The target was a HigA family addiction module antitoxin from Alteromonas.

Target sequence: MTMTRNKQLPVKHPGHVFRERVLNRKGMTISEAAKKLRIYRQYLKNFTEGKAPITVSLASNIALFTGISVEFWVRLQSTYDVYMNSRYHA

Starting binder: MTPKELFVFAMEQEGLIVDDPENDPELQKALKIVEKDAKENGYSDEQIKKAYEEALAEFRRIIQ

The predicted pose of the binder on its target:
Amino acid sequence: MTMTRNKQLPVKHPGHVFRERVLNRKGMTISEAAKKLRIYRQYLKNFTEGKAPITVSLASNIALFTGISVEFWVRLQSTYDVYMNSRYHA
Amino acid sequence: MTPKELFVFAMEQEGLIVDDPENDPELQKALKIVEKDAKENGYSDEQIKKAYEEALAEFRRIIQ
């Protein structure tokens, strides 16, 4: 496991990364993004707030929308899951 | 973690998926933290530069 060993480097939920680096930088609202992704707005909102994990289906839709690979989004979720699990064992 | 591994981590977490990463303050801060950590652990400037270049290449492969 090669997860972060420097506490100054954050471990972000993939939904936060999507909102910060995709939606906010494009000036796109949750409602607009949900329409483009063809998903329910509340589902996307939960994802962007870190309340719902990425799924393969969501990762695929986001990858098509952004041009950024499914691997990137899945790696973010995997890293987040490992981090959250390590907190329970610390 | 090796300096390369920390650079890849920072690139992923700060979402180096934007058009102008050199002007992204959160990304640049994270990259400087990695550089500082590597210097404190005895890596030379050349080793750090190589680790950064290798990490960038790896990250570009990941996001394809």

Every structure here was predicted, and every binding outcome was inferred from those models rather than measured.

## Design 1

Glu12→Asp with Glu14→Lys was predicted to destabilize the complex severely. In the parent, the starting binder, both residues sat on helix 1. Glu12 lay against target Phe72 and formed a salt bridge with target Arg75, while Glu14 paired with target Lys12. The variant could not be placed reliably. Aspartate may have been too short, and lysine may have repelled target Lys12. Both mutations were dropped.

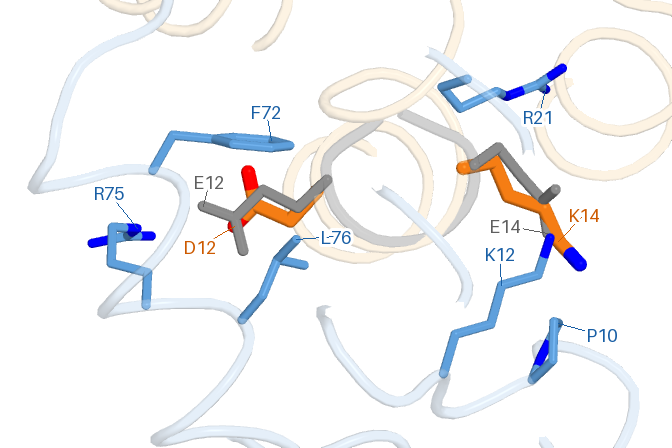
Glu12→Asp and Glu14→Lys overlaid on the parent's pose, with old side chains in gray, new ones in orange and target residues, including Lys12, Phe72 and Arg75, in blue. In every panel, a dashed line is a polar contact in that particular model; some don't hold up in repeat predictions, and the text doesn't count them.

## Design 2

With Val18→Ser and Ala30→Arg on the binder, predicted affinity roughly matched the parent's. Loop residue Val18 had rested on target Arg25, whereas serine only grazed target Arg21. On helix 2, Arg30 reached target Pro10 and Lys12, which alanine had not, but brought like charges together. Gains and losses may have cancelled, and the parent was kept.

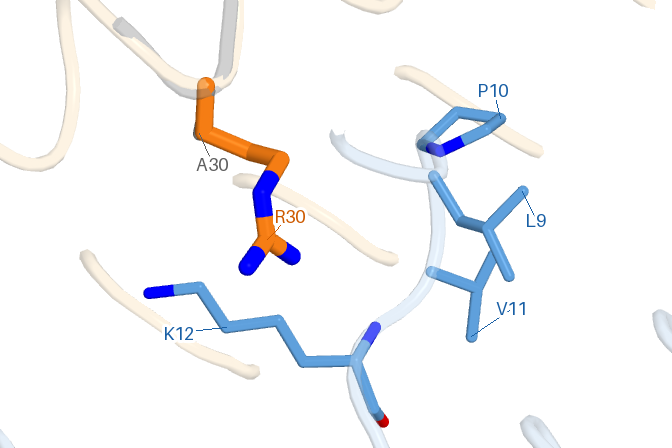
Ala30→Arg near target Pro10 and Lys12, with the parent overlaid on the new pose.

## Design 3

The predicted outcome of Glu12→Gly and Glu26→Arg was a large loss of binding. No dependable pose emerged, and neither mutation was kept. Glycine left no side chain to meet target Phe72 and Arg75, and it tends to loosen helices. Binder Glu26, on helix 2, had only brushed target Arg21, though an arginine there could have added repulsion.

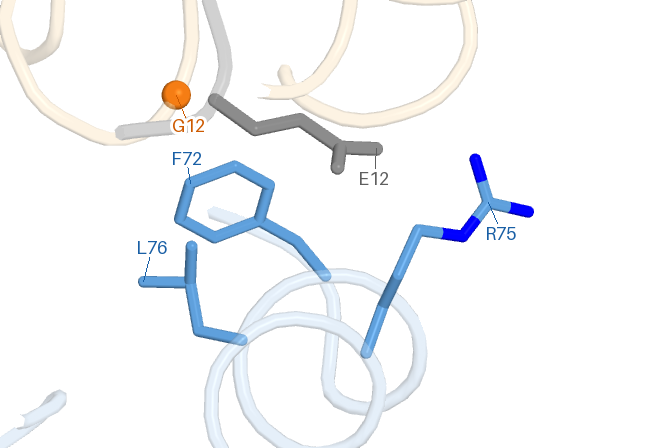
Glu12→Gly beside target Phe72, Arg75 and Leu76.

## Design 4

The Glu5→Ala, Glu12→Asp form of the binder was predicted to grip the target far less tightly. Its placement was uncertain, and it was discarded. Binder Glu5, on helix 1, had made no lasting contact, so suspicion again fell on shortening residue 12 opposite target Phe72 and Arg75, although that mutation was not tested alone.

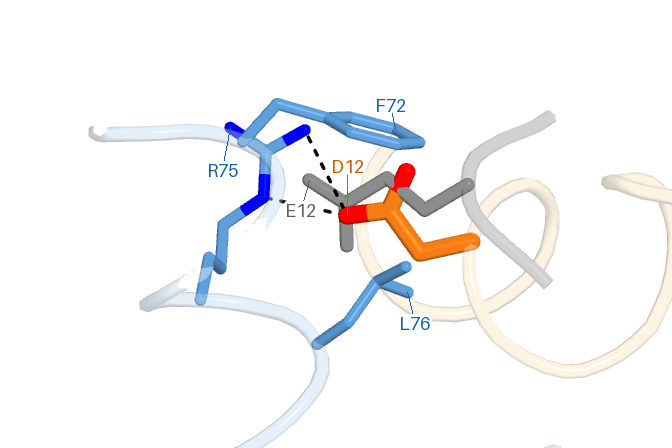
Glu12→Asp beside target Phe72, Arg75 and Leu76.

## Design 5

With Met1→Ser, Glu5→Trp and Ile17→Val, predicted binding weakened sharply. Binder Met1 had touched target Met3 and Arg5, and loop residue Ile17 had nestled among target Arg21, Ile68, Phe72 and Trp73. Smaller side chains may have underfilled those sites, but without a credible pose their effect could not be separated from that of the bulky new tryptophan. The parent stayed.

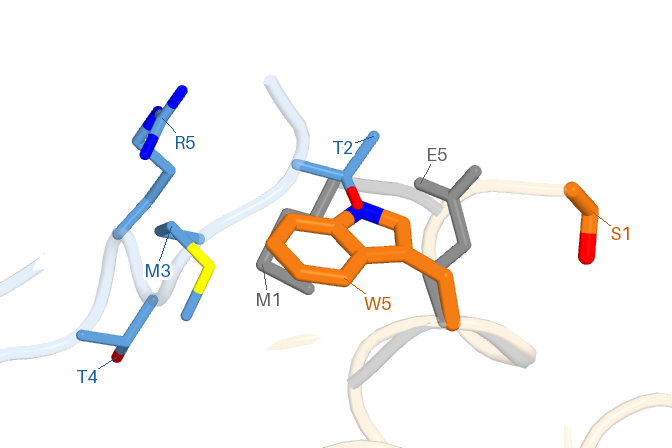
Met1→Ser and Glu5→Trp overlaid on the parent's pose, near target Met3 and Arg5.

## Design 6

Val18→Gln, Phe59→Leu and Gln64→Arg greatly destabilized the modelled complex. Binder Val18 had leaned on target Arg25, and Phe59, on helix 3, on target Phe72, while terminal Gln64 had scarcely reached target Ser69. Poorer nonpolar packing was a plausible cause, but there was no trustworthy pose to confirm it. None was carried forward.

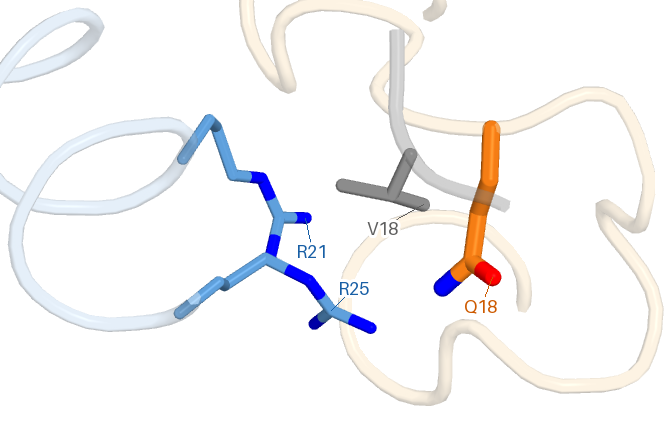
Val18→Gln overlaid on the parent's pose, near target Arg21 and Arg25.

## Design 7

For Ile17→Phe, Asp24→Ile and Glu26→Phe, computed affinity fell far below the parent's. The variant found no clear position on the target and was dropped. Binder loop residue Asp24 had formed salt bridges with target Arg21 and Arg25, so replacing it and Glu26 with hydrophobic residues probably suited this basic patch poorly. Phenylalanine may also have fitted badly where Ile17 had sat.

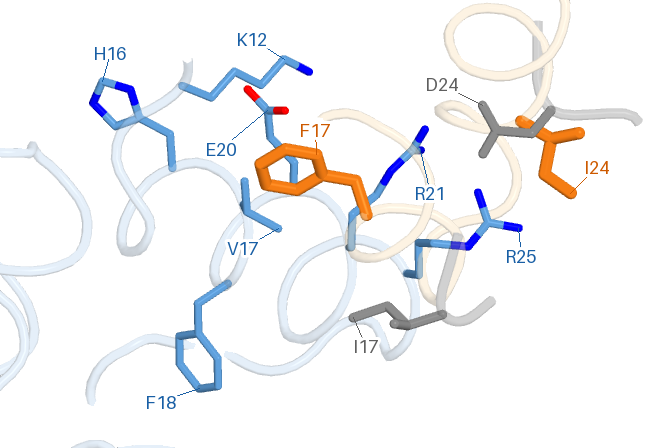
Ile17→Phe and Asp24→Ile overlaid on the parent's pose, near target Arg21 and Arg25.

## Design 8

The predicted outcome of Met1→Asn and Ile17→Tyr was a large gain in binding. Like isoleucine, Tyr17 contacted target Arg21 and Ile68, but it exchanged target Phe72 and Trp73 for Val22 and Arg25 and hydrogen-bonded to the backbone of target Thr66. A ring with a polar tip seemed well suited to this mixed surface.

Binder Asn1 replaced methionine's packing with a backbone-to-backbone hydrogen bond to target Met3, and binder Pro3 and Leu6 settled against that same residue. Either mutation could have driven the gain. This design became the parent.

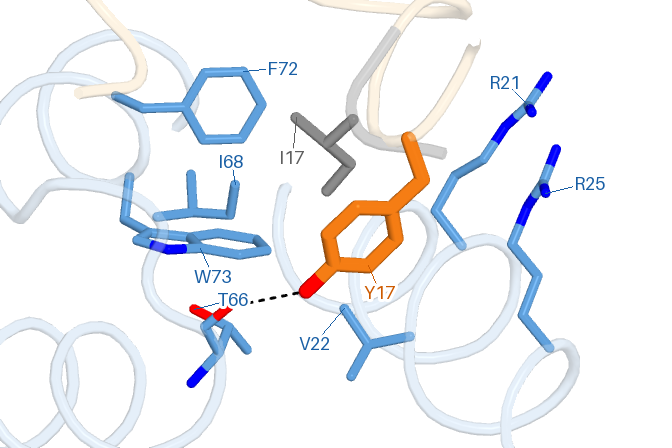
Ile17→Tyr among target Arg21, Val22, Arg25, Thr66 and Ile68.

## Design 9

The Gln13→Arg, Ile33→Thr, Phe59→Val binder was expected to hold the target much less tightly than the new parent. It had no reliable pose and was set aside. Binder Gln13, on helix 1, had hydrogen-bonded to the backbone of target Lys12, where a positive charge may have been unwelcome. The other mutations shrank side chains that had met target Asn6 and Leu9 from helix 2, and target Phe72 from helix 3.

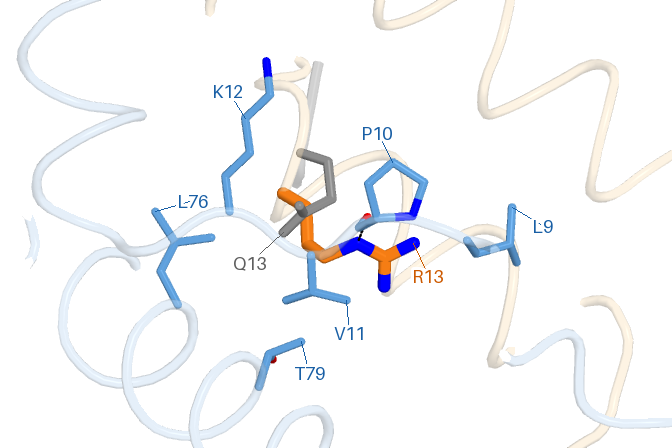
Gln13→Arg near target Val11 and Lys12.

## Design 10

With Ile33→Trp and Ile63→Thr, modelled binding weakened greatly. Trp33 still touched target Leu9 but no longer Asn6. On helix 3, Thr63 retained target Phe72 but lost isoleucine's contact with target Ile68 and its backbone hydrogen bond to target Ser69, perhaps because threonine was too small and polar. The binder's N-terminus also let go of target Met3. New contacts elsewhere did not compensate, and the parent stayed.

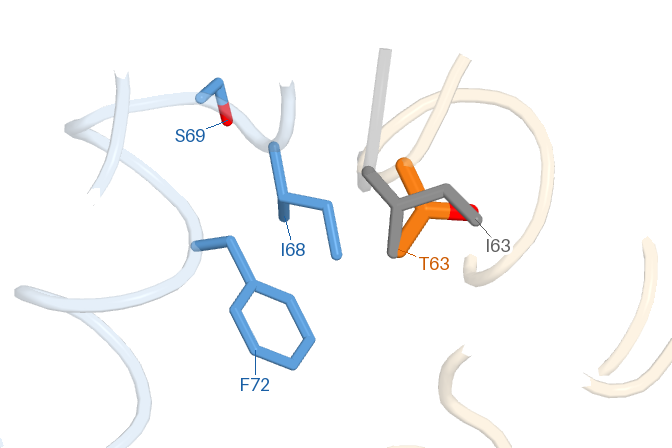
Ile63→Thr beside target Ile68, Ser69 and Phe72.

## Design 11

Pro3→Lys with Gln13→Lys was predicted to destabilize the complex strongly. Binder Pro3, early in helix 1, had rested on target Met3, and Gln13 had bonded to the backbone of target Lys12. The variant's pose was unresolved, but repulsion from the target's basic N-terminal stretch would fit both this result and design 9. Neither mutation was kept.

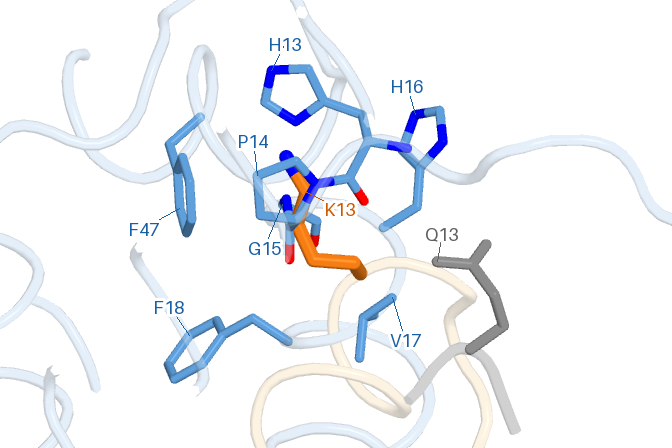
Gln13→Lys overlaid on the parent's pose, with target His13, Pro14, His16 and Val17.

## Design 12

With Tyr17→Phe, Tyr43→Phe and Ile62→Glu on the binder, predicted affinity decreased. Removing the hydroxyls from loop residues 17 and 43 cost their hydrogen bonds to the backbones of target Thr66 and Met1, respectively. On helix 3, Glu62 gained a salt bridge with target Arg75 but lost contact with target Glu71. Nearby, binder Phe59 left target Phe72, and binder Ile63 lost its bond to target Ser69. The new charge pair apparently could not repay these losses, and the parent was retained.

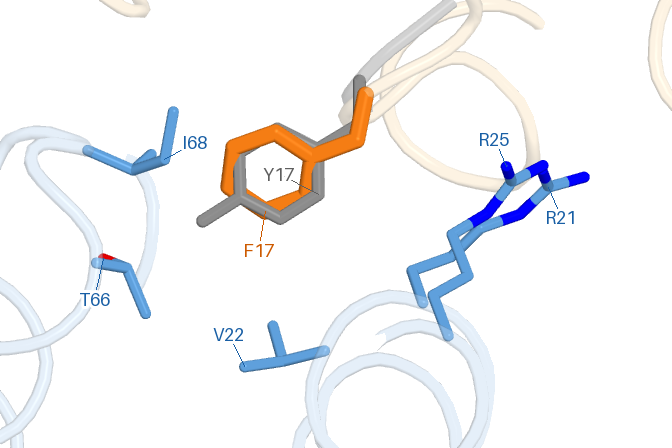
Tyr17→Phe near target Val22, Arg25, Thr66 and Ile68.

## Design 13

The computed outcome of Arg61→Tyr and Ile63→Val was a large loss of binding. Neither arginine nor tyrosine at binder position 61 engaged the target steadily. Val63 kept target Ile68 but lost Phe72 and the backbone bond to Ser69, and binder Tyr17 slipped off target Arg21. Together with design 10, this suggested that isoleucine's length was needed to span the hydrophobic patch. Both mutations were dropped.

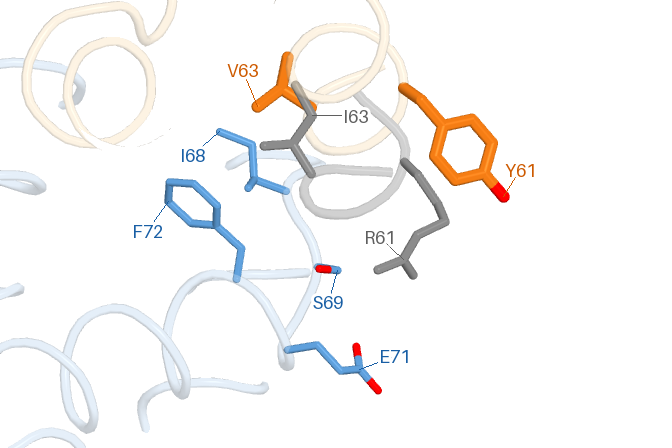
Ile63→Val and Arg61→Tyr with target Ile68, Ser69 and Phe72.

## Design 14

The Tyr17→Asp, Gly42→Met form was predicted to grip the target less tightly. Asp17 formed a salt bridge with target Arg25 but gave up target Arg21, Val22, Thr66 and Ile68, suggesting that charge was a poor substitute for the ring's coverage. In a binder loop, Gly42 had skimmed target Met1, while Met42 made no stable contact. The binder's N-terminal contacts also thinned, and the parent stayed.

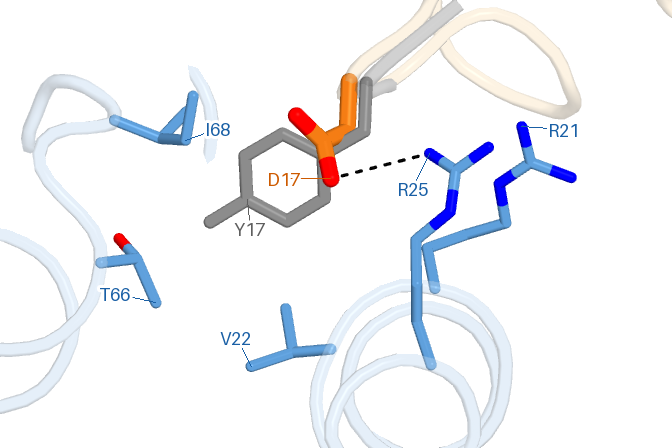
Tyr17→Asp near target Arg21, Arg25 and Thr66.

## Design 15

With Glu12→Tyr, Asp24→Ile and Glu26→Asp, predicted binding weakened. Tyr12 lay across target Phe72, Arg75 and Leu76 without glutamate's salt bridge. Ile24 lost the pairing with target Arg21 and Arg25, and Asp26 lost a marginal touch on target Arg21. Binder Ile63 also lost its bond to target Ser69. The missing polar contacts may have outweighed the added packing, and the mutations were discarded.

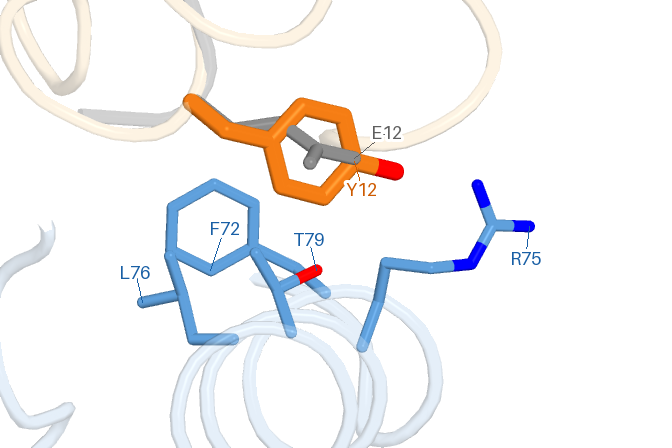
Glu12→Tyr against target Phe72, Arg75 and Leu76.

## Design 16

Val8→Tyr with Glu26→Met stabilized the modelled complex. Their own contacts did not explain why: Tyr8, on helix 1, only grazed target Arg75, as valine had, and Met26 lost glutamate's faint contact with target Arg21. Elsewhere, binder Glu12 left target Phe72 and Arg75 to lie against Leu76 and hydrogen-bond to Thr79, and binder Leu16 gained a backbone hydrogen bond to target Arg21. The benefit may have been indirect. This design became the parent.

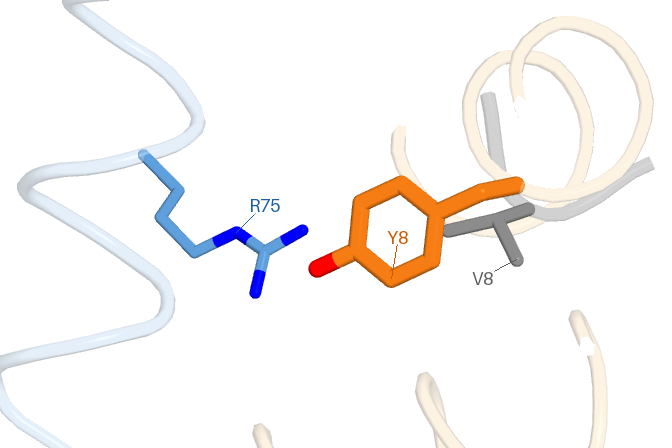
Val8→Tyr near target Arg75.

## Design 17

For Gln13→Glu and Ile33→Leu, predicted affinity decreased relative to the new parent. Glu13 kept the bond to the backbone of target Lys12 and gained a salt bridge with target Arg5, but no longer touched target Val11. Leu33 held target Leu9 and lost Asn6. Binder Phe9 also came away from target Leu9 and Val11, so disturbed packing along this loop may have outweighed the favorable charge. The parent was kept.

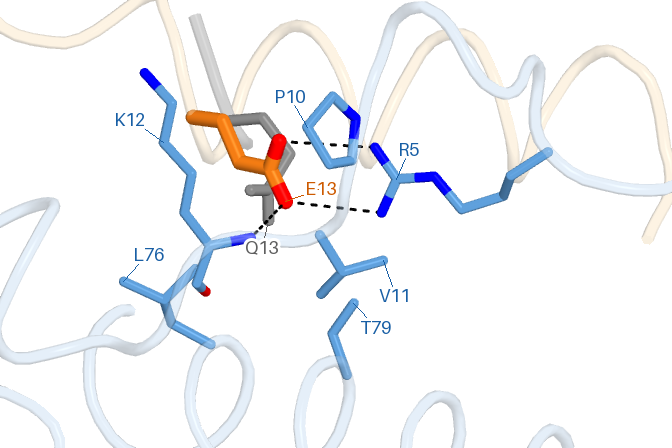
Gln13→Glu near target Arg5, Val11 and Lys12.

## Design 18

The predicted outcome of Met11→Phe, Glu12→Gln and Glu14→Asn, all on helix 1, was a gain in binding. Gln12 kept glutamate's contacts with target Leu76 and Thr79, recovered target Phe72 and hydrogen-bonded to the backbone of target Arg75. Asn14 traded salt bridges with target Lys12 and Arg21 for a hydrogen bond to Lys12, keeping its backbone bond to Arg21. Binder residue 11 had no steady contact before or after. Neutral amides appeared to serve well here, though no mutation was isolated. All were kept.

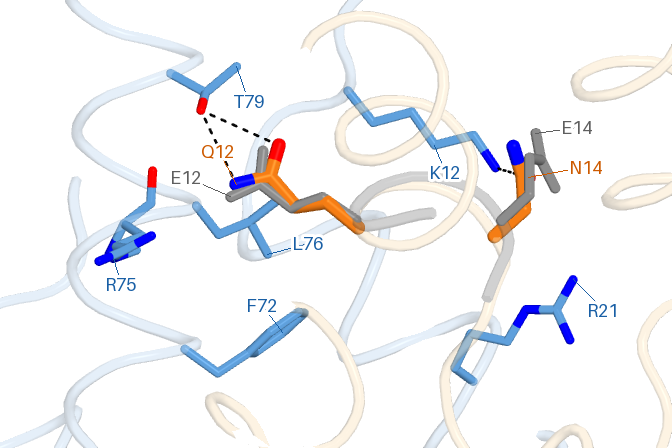
Glu12→Gln and Glu14→Asn with target Lys12, Arg21, Phe72, Arg75 and Thr79.

## The final design

Design 18 was the best overall and was predicted to bind far better than the starting binder. It carried Met1→Asn, Val8→Tyr, Met11→Phe, Glu12→Gln, Glu14→Asn, Ile17→Tyr and Glu26→Met.

Final binder: NTPKELFYFAFQQNGLYVDDPENDPMLQKALKIVEKDAKENGYSDEQIKKAYEEALAEFRRIIQ

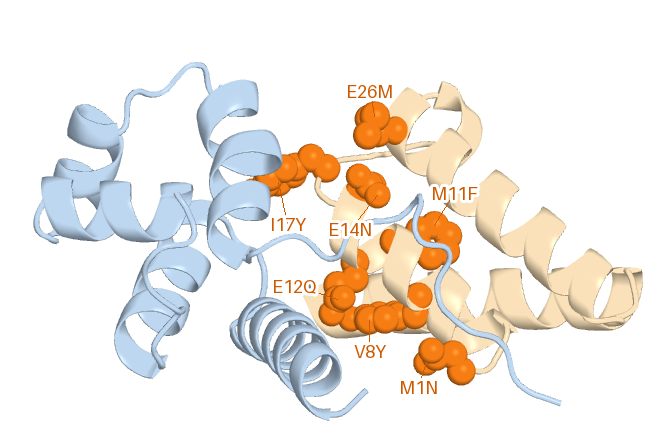
The final complex, with the target in pale blue, the binder in pale orange and side chains that differ from the start as orange spheres.

## What the target wanted

The predictions favored hydrophobic cover over target Ile68 and Phe72, supplied by binder Leu16, Phe59, Ile62 and Ile63, with backbone hydrogen bonds to target Ser69 alongside. At binder position 17 they favored tyrosine, whose ring met target Arg21, Val22 and Arg25 while its hydroxyl reached target Thr66.

On helix 1, they favored hydrogen-bonding side chains that did not need a charge: glutamine at 12, long enough to reach target Phe72 through Thr79, with glutamine at 13 and asparagine at 14 facing target Lys12. The better designs also kept an acidic binder Asp24 near target Arg21, and held the target's N-terminal stretch through hydrogen bonds from binder Asn1 and Tyr43 and packing from binder Pro3, Leu6, Phe9 and Ile33.

The predictions disfavored designs with short residues at binder position 12, positive charge at 13 or 14, a hydrophobic residue at 24, smaller side chains at 59 or 63, or replacements for Tyr17 or Ile33. New salt bridges did not rescue designs that lost packing and hydrogen bonds. Because every design changed several residues at once, each of these preferences remained an inference.